User: I have an antibody Fv aimed at a DUF2147 domain-containing protein from Sphingobacteriaceae. These are the sequences, each chain numbered sequentially from its first residue.
Target: MKTFSKLITATLLILLMSRGLFAQSVNKADAVLGIFQSPEGDRKIEIYKDNDQYVGKLVAITAANGKAKVGTVVLKGFTFSKGTWQGKVYLPARNSEYPATLTLPDAATLTIKVKAGFLSQSKNWARVKPLY
Starting design, VH then VL: VH: QVQLQQSDAELVKPGASVKISCKASGYTSTDDIIHWAKQKPEQGLEWIGYIDTDDGDTKYNEKFKGKATLTADKSSSTAYMQLNSLTSEDSAVYFCKRDSDPHWGQGTTLTVSS VL: DIQMTQSPASLSVSVGETVTITCRASENINKALAWYQQKQGKSPQLLVYAAELLADGVPSRFSGSGSGTQYSLKINSLQSEDFGSYYCQHALSPPSTFGGGTRLEIK

Predicted starting complex, target first:
């Protein structure tokens, strides 16, 4: 009981300290890293860093929509400038890309804005959990 | 949870002007291009134009140049549309829509009656 | 200006049926197209943007497709709350124009 309780407490403290130190050392651009769930709840994306760019891939999908599968890259070539990430959204079913912007209005919310002509629309994705 | 609140319905005489407002509330950190549209019951929707509420940049449907003037007040998060030289053809419901939001304002009914 | 030809102008259908509404643009609009639903006495609400992307809170029974000049909105397994008017809109370049609308009535 006491040994098991101390082990759980120590593990939780290490995880909290690691996340705290990591968060404090991470630049503002790295705040977009993580896993996010679609507003429909039918897919999750992981945003990761590839060299100096941010990239997002499908890591969960509920229904077959033709060519979309786990591992498909759907956020391409995002770079951070002036509080936003700029890049492209890839739609596998149409093999098409649209200009897009990412923002983080708070720590739990990823806003993906897609432009089509001079109109745009945003969707809010929910942060699921930290990597790991 | 963005809300667009438009000003109340207007009943005006021909030749008058009216200024319709569209106030955004419920969030703090986005671009705000506000689009305006006109709807007559039997004629569907017409796009009037947009304004970028941050810097005042505008684009108009040529049909509405001289009829409509779009302005914005950053400090109050409010966009305005002024309609000039009103005729019965201007009687309609007028909507605003924030570019990045799926929801439109509730609409402002304008009735131009002699 | 780019003309949007929307069809059909009206439909009378039963709950549970599948509905397809089409819009044709007079020139290539490169998927710069939105779909809206408007219930009687209410403001329009966005369903689909960029031809294919669902707006937040839109049920998955709605889907958009198309490219070039031909676009469609599909409603699978129609629900009673889906009746109302539907409009397409292009936004390739000013001026934007809307299709003439489709009134969807429950039989």
């Amino acid at each position: 009981m006491k040994t098991f309780s101390k082990l759980i407490t120590a593990t939780l403290l290490i995880l909290l300290m690691s996340r705290g130190l990591f968060a404090q050392s991470v630049n503002k651009a790295d705040a977009v890293l993580g896993i996010f769930q679609s507003p429909e709840g039918d897919r999750k994306i992981e945003i990761y860093k590839d060299n100096d760019q941010y990239v997002g891939k499908l890591v969960a999908i509920t229904a077959a929509n033709g060519k979309a599968k786990v591992g498909t890259v759907v956020l391409k070539g995002f770079t951070f400038s002036k509080g936003t990430w700029q890049g492209k959204v890839y739609l596998p079913a149409r093999n098409s890309e649209y200009p897009a912007t990412l923002t983080l209005p708070d720590a739990a919310t990823l806003t993906i804005k897609v432009k089509a002509g001079f109109l745009s629309q945003s969707k809010n994705w929910a942060r699921v959990k930290p990597l790991y | 949870q963005v809300q667009l609140q438009q000003s109340d319905a207007e009943l005006v005489k021909p030749g008058a002007s009216v200024k319709i407002s569209c106030k955004a509330s419920g969030y703090t950190s986005t671009d705000d291009i506000i689009h305006w549209a006109k709807q007559k019951p039997e004629q569907g929707l017409e796009w009037i134009g947009y304004i970028d509420t941050d810097d005042g940049d505008t684009k108009y449907n040529e049909k509405f140049k001289g009829k409509a003037t779009l302005t914005a007040d950053k400090s109050s998060s409010t966009a305005y549309m002024q309609l000039n030289s009103l005729t019965s053809e201007d009687s309609a419901v007028y909507f605003c829509k924030r570019d990045s939001d799926p929801h439109w304002g509730q609409g402002t009914t304008l009735t131009v009656s002699s | 200006d780019i003309q949007m030809t929307q069809s059909p102008a009206s439909l009378s259908v039963s709950v549970g049926e599948t509905v397809t509404i089409t819009c044709r643009a007079s020139e290539n609009i490169n998927k710069a197209l939105a779909w809206y639903q408007q219930k009687q006495g209410k403001s329009p609400q966005l369903l689909v943007y960029a031809a294919e992307l669902l707006a937040d809170g839109v049920p998955s029974r709605f889907s958009g497709s198309g490219s070039g000049t031909q676009y469609s909105l599909k409603i699978n397994s129609l629900q009673s709350e889906d009746f109302g008017s539907y409009y397409c809109q292009h936004a390739l370049s000013p001026p934007s124009t809307f299709g003439g609308g489709t009134r969807l009535e429950i039989k």
How does it sit?

Model: It sits across a patch of neighboring strands and the short turn at Gly117 and Phe118. All the structures and binding verdicts here come from computation, not from experiments, so whether any candidate really binds is unknown.

In the model, VH Asp99 has the richest contacts. Its side chain hydrogen-bonds to the target's Ser120, both side chain and backbone, and its own backbone bonds to the target's Gln121. VH His35, Trp47 and Tyr50 pack on the target's Phe118. From VL, Ala91 pairs backbone to backbone with Phe118, Leu53 packs on the target's Leu91, Lys31 hydrogen-bonds to Ser96, and Glu52 forms a salt bridge with Arg94.

User: Take VH Asp99Asn together with VH Pro102Asn. What does that pair do?

Model: The candidate is a poorer predicted binder, so the starting design remains the working design. Asp99 had its bonds to the target's Ser120 and Gln121, while Pro102 only grazed Gln121. The model gives neither asparagine a dependable position, so the new contacts can't be read. Asn99 is close to aspartate in size but lacks its negative charge, which may matter; the pair can't be separated.

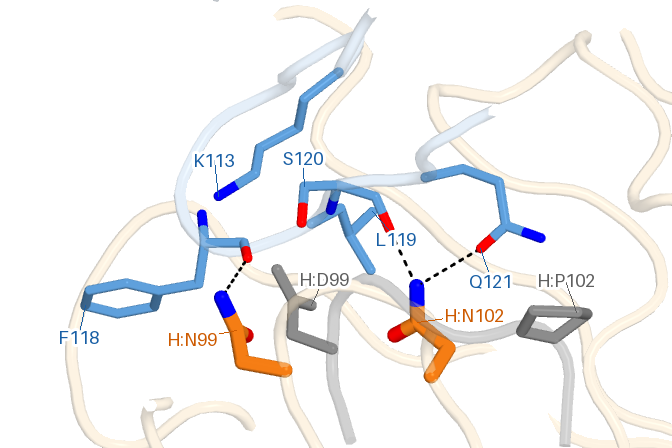
VH Asp99Asn and Pro102Asn, with old side chains in gray, new ones in orange, and target residues including Ser120 and Gln121 in blue. Dashes in these pictures mark polar contacts in a single prediction; the text goes by what most predictions agree on, which may be fewer bonds.

User: Next, three VL substitutions at once: Leu53Trp, Leu54Asp and Ala91Tyr.

Model: Computed binding goes down, and none of the three is kept. Leu53 packed on the target's Leu91, Leu54 just reached Lys123, and Ala91 lay against Phe118 and Leu119. None of the replacements is placed reliably. Tyrosine is far bulkier than alanine, so crowding at 91 is one possible reason, but the blame can't be divided.

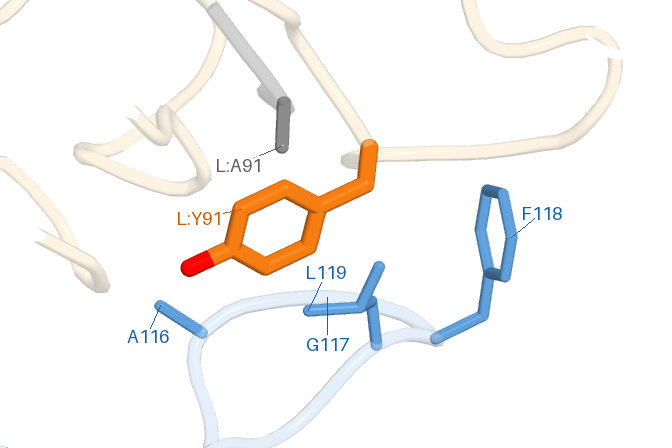
VL Ala91Tyr, shown with the target's Ala116, Gly117, Phe118 and Leu119.

User: What about VH Asp99Tyr alone?

Model: It is expected to be a much weaker binder, and the working design stands. With a single substitution, the drop belongs to position 99. Aspartate's bonds to the target's Ser120 and Gln121 are the contacts at stake, and the model offers no trustworthy pose for Tyr99. A large aromatic ring in place of a small charged group probably suits this spot badly.

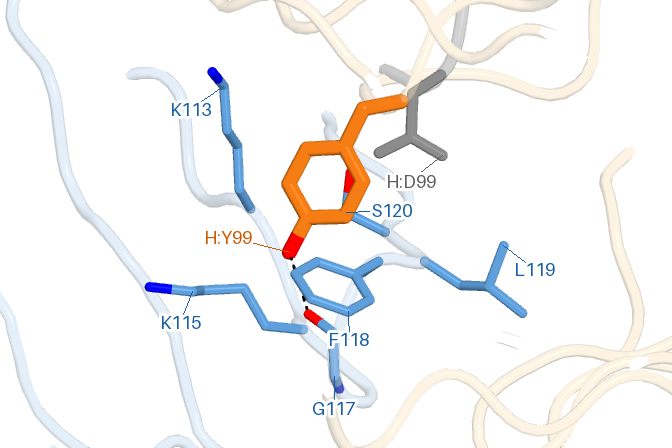
VH Asp99Tyr, shown with target residues including Phe118, Leu119 and Ser120.

User: And VL Ala50Leu with VL Ser93Val?

Model: This candidate is predicted to bind more weakly, so both residues revert. Ala50 packed on the target's Tyr98, and Ser93 had only a marginal contact with Phe118. Where the new side chains end up is uncertain. Leucine's longer side chain may be awkward beside Tyr98, although the valine could share responsibility.

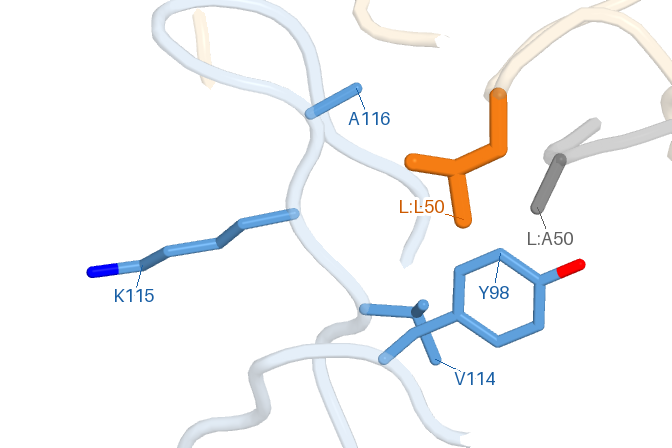
VL Ala50Leu, shown with the target's Tyr98, Val114, Lys115 and Ala116.

User: Now a candidate that spans both chains: VH Asp99His, VL Lys31Glu and VL Asp56Trp.

Model: The combination is predicted to diminish binding greatly and is dropped. Besides the Asp99 contacts, it alters Lys31, which hydrogen-bonded to the target's Ser96, and Asp56, which packed on Lys123. No replacement has a pose worth interpreting. All three substitutions change the charge, and tryptophan removes a negative group facing the target's positive Lys123. That may contribute, but the shares are unknown.

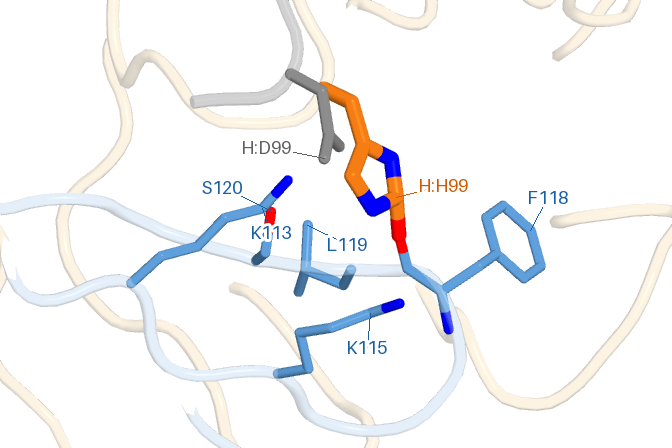
VH Asp99His, shown with target residues including Phe118, Leu119 and Ser120.

User: Suppose the substitutions are VH Asp99Phe, VL Lys31Met and VL Leu92Phe.

Model: Here too the result is a poorer predicted binder, and the working design is unchanged. Asp99 and Lys31 supplied hydrogen bonds to the target's Ser120, Gln121 and Ser96; Leu92 only brushed Gly117 and Phe118. The variant's own contacts are unresolved. Phenylalanine and methionine side chains can't replace polar bonds, a likely handicap, but the effect of Leu92Phe stays hidden within the group.

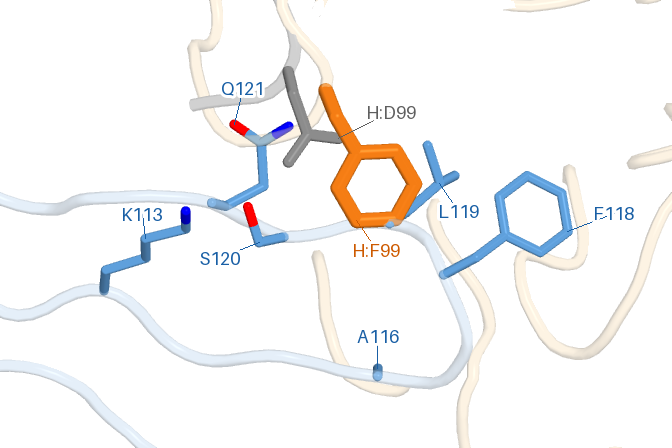
VH Asp99Phe, laid onto the earlier design's pose beside target residues including Phe118, Ser120 and Gln121.

User: How does VL Leu53Thr fare by itself?

Model: Computed binding goes down sharply, so Leu53 stays. This substitution stands alone, which ties the loss to position 53. Leucine packed on the target's Leu91; threonine's placement is unclear. It is smaller and more polar, so it probably offers less to a greasy neighbor.

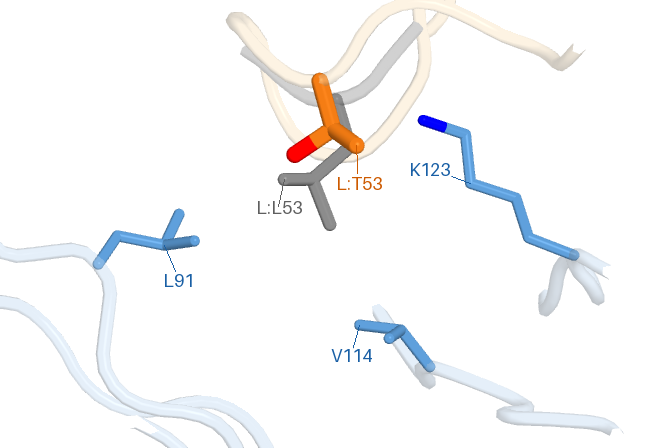
VL Leu53Thr, laid onto the earlier design's pose beside the target's Leu91, Val114 and Lys123.

User: Then VH Lys97Ser, also alone?

Model: It is expected to be a much stronger binder, and Ser97 joins the working design. Lys97 made only glancing contact with the target's Gln121, and Ser97 makes no lasting contact at all, so the gain must arise elsewhere. VH Asp101 now pairs with Ser120 through its backbone and bonds to the backbone of Ser122 through its side chain. VH Asp99 packs on Phe118 but loses its side-chain bond to Ser120, and Tyr50 no longer packs on Phe118. Removing a long, charged side chain may let the loop settle differently.

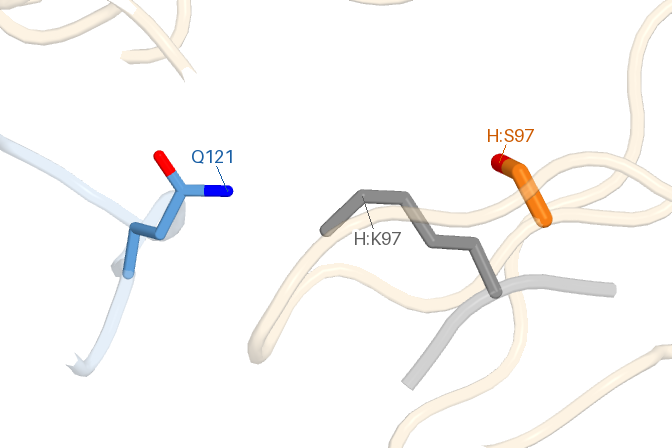
VH Lys97Ser, shown with the target's Gln121.

User: With Ser97 in place, what does VH Asp101Gly do?

Model: It is a poorer predicted binder, so Asp101 is retained. Gly101 keeps the backbone pairing with the target's Ser120 and adds a backbone bond to Gln121. What disappears is the side-chain bond to the backbone of Ser122, since glycine has no side chain to make it; that is a plausible cause. On VL, Leu53 also stops packing on Val114.

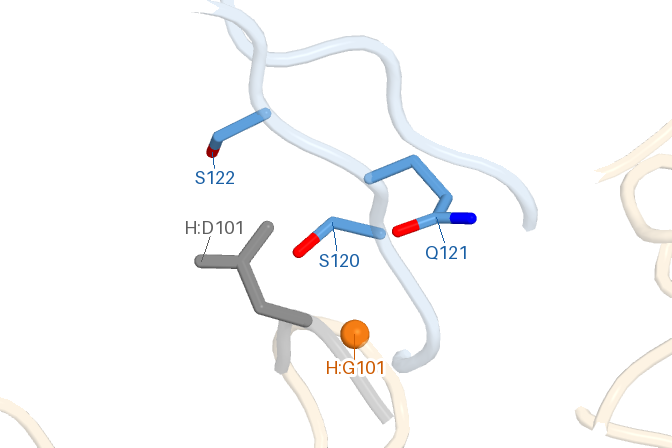
VH Asp101Gly, shown with the target's Ser120, Gln121 and Ser122.

User: Try VH Asp101Glu, VH Pro102Lys and VL Ala55Leu together.

Model: The trio is predicted to bind far more weakly, and the working design keeps its residues. Locally this is surprising. Glu101 preserves both hydrogen bonds, to Ser120 and to the backbone of Ser122, while Lys102 packs on the target's Leu119 and Leu55 on Gln121. Elsewhere, VL Glu52 loses a hydrogen bond to Ser96 and VL Leu53 loses its packing on Val114. The contacts don't clearly explain so large a fall, or say which substitution drives it.

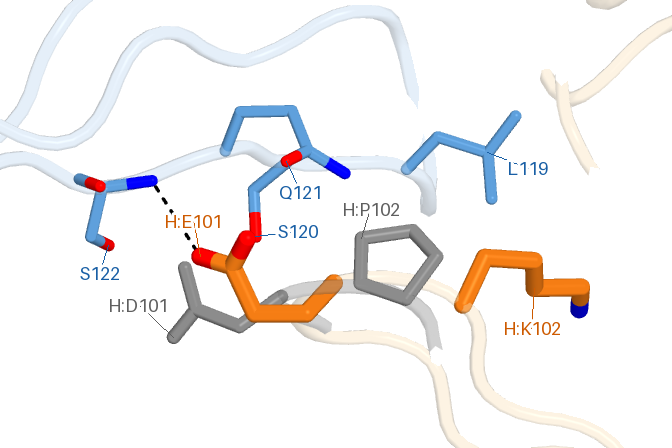
VH Asp101Glu and Pro102Lys, shown with the target's Leu119, Ser120, Gln121 and Ser122.

User: And VL Leu53Gln with VL Ser93Thr?

Model: Predicted binding drops steeply, and neither substitution is adopted. In the working design Leu53 packs on the target's Leu91, Tyr98 and Val114, whereas Ser93 scarcely meets Phe118. The variant's contacts can't be trusted. Glutamine puts a polar group where leucine met mostly nonpolar neighbors, a likely problem and in keeping with the threonine result, though Ser93Thr may add to it.

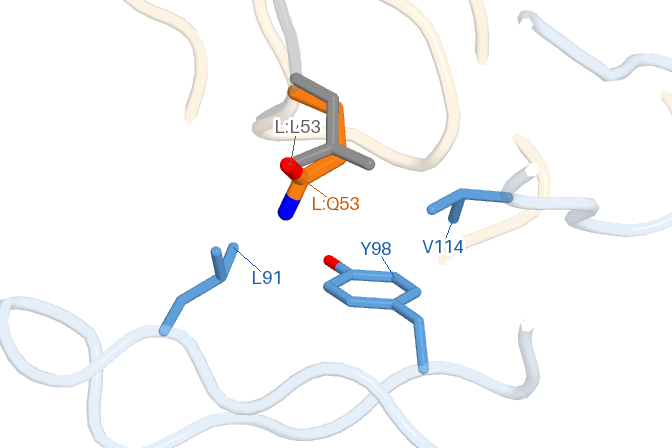
VL Leu53Gln, laid onto the earlier design's pose beside the target's Leu91, Tyr98 and Val114.

User: Consider VH Asp99Thr, VL Ala55Leu and VL Ser93Pro.

Model: This is a much poorer predicted binder, so all three are discarded. Asp99 packed on the target's Phe118 and paired with Ser120 through its backbone; Ala55 and Ser93 had only slight contacts, with Gln121 and Phe118. No firm pose emerges for the new residues. Threonine is small and polar but uncharged, so the missing negative charge may again count, with the other two as possible contributors.

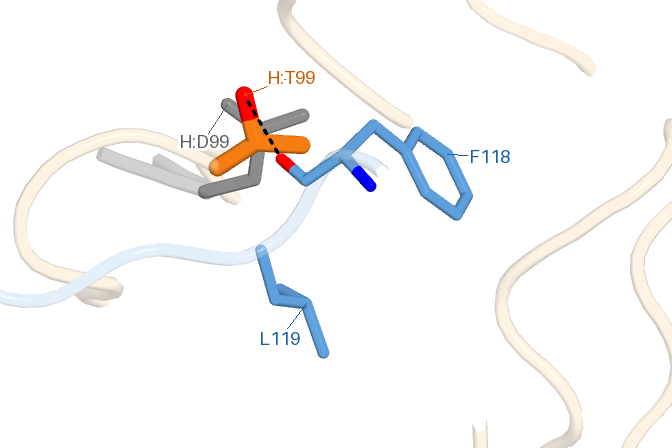
VH Asp99Thr, shown with the target's Phe118 and Leu119.

User: What of VL Ala32Tyr plus VL Ala50Pro?

Model: Computed binding goes up, and both substitutions enter the working design. Tyr32 packs on the target's Ala116 and Gly117, which Ala32 hardly met. Pro50 gives up a backbone bond to Tyr98 but packs on Tyr98, Val114 and Ala116. VL Lys31 also regains its bond to Ser96, while VH Asp99 stops packing on Phe118. The larger nonpolar surface is a reasonable explanation, shared between the two.

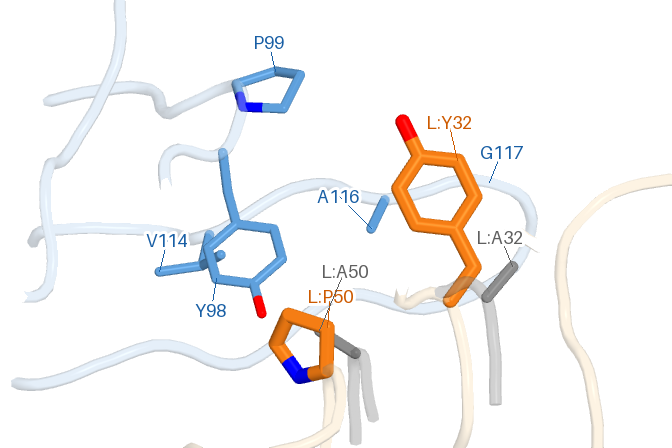
VL Ala32Tyr and Ala50Pro, shown with target residues including Tyr98, Val114 and Ala116.

User: Next come VH Asp55Asn, VL Tyr49Leu and VL Leu92Phe.

Model: The candidate is a better predicted binder, and all three are carried forward. Leu49 packs on the target's Ala116, Leu119 and Ser120 and keeps its backbone bond to Gln121, but loses tyrosine's side-chain bond to the backbone of Ala116. Position 55 has no lasting contact before or after, and Phe92 merely skims Phe118. Leucine's nonpolar fit may help, yet the contacts don't settle which substitution matters.

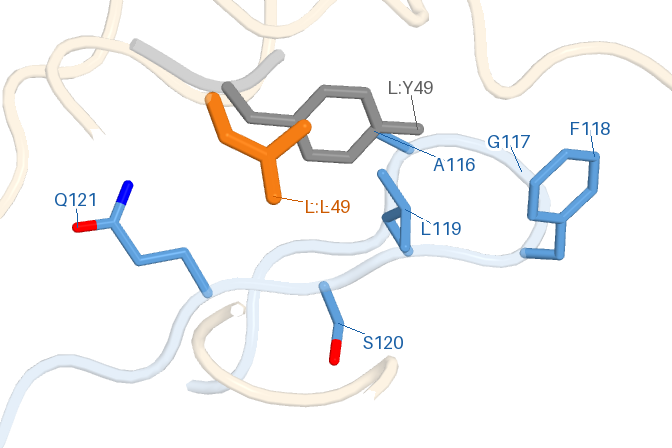
VL Tyr49Leu, shown with target residues including Ala116, Leu119, Ser120 and Gln121.

User: So which design stands at the end?

Model: The last candidate does, carrying VH Asp55Asn and Lys97Ser with VL Ala32Tyr, Tyr49Leu, Ala50Pro and Leu92Phe. It is expected to be a much stronger binder than the starting design.
Final design, VH then VL: VH: QVQLQQSDAELVKPGASVKISCKASGYTSTDDIIHWAKQKPEQGLEWIGYIDTDNGDTKYNEKFKGKATLTADKSSSTAYMQLNSLTSEDSAVYFCSRDSDPHWGQGTTLTVSS VL: DIQMTQSPASLSVSVGETVTITCRASENINKYLAWYQQKQGKSPQLLVLPAELLADGVPSRFSGSGSGTQYSLKINSLQSEDFGSYYCQHAFSPPSTFGGGTRLEIK

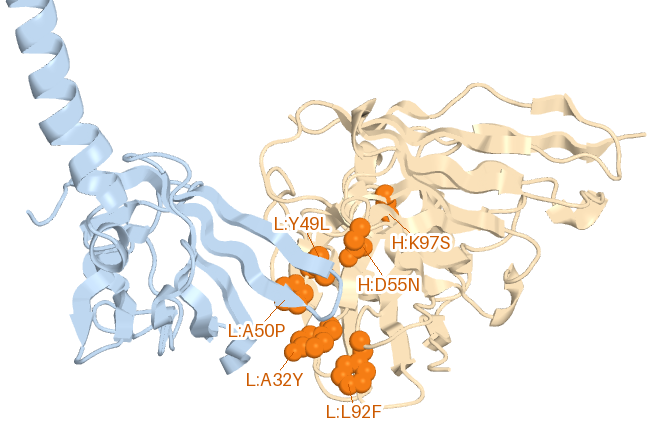
The whole final complex, target in pale blue and binder in pale orange, with side chains that differ from the start as orange spheres.

User: What does this target want from a binder?

Model: The predictions favor aspartate at VH 99: every replacement tried there lowers predicted binding, and tyrosine does so alone. They also favor aspartate at VH 101, whose side chain reaches the backbone of the target's Ser122, and a small residue rather than lysine at VH 97.

On VL, position 53 calls for a nonpolar side chain such as leucine, against the target's Leu91 and Val114; threonine alone is costly. Tyrosine at 32 and compact proline at 50 look favorable as a pair, and leucine at 49 looks promising, though it was tested only in company. Keeping Lys31 near Ser96 and Asp56 near the positive Lys123 seems prudent, but their replacements were never tested alone. Small Ala91, beside Phe118, carries the same caveat.

What to avoid, then, is uncharged or bulky residues at VH 99 and polar ones at VL 53. A new contact is no guarantee either: Lys102 and Leu55 both gained packing in a candidate predicted to bind far more weakly.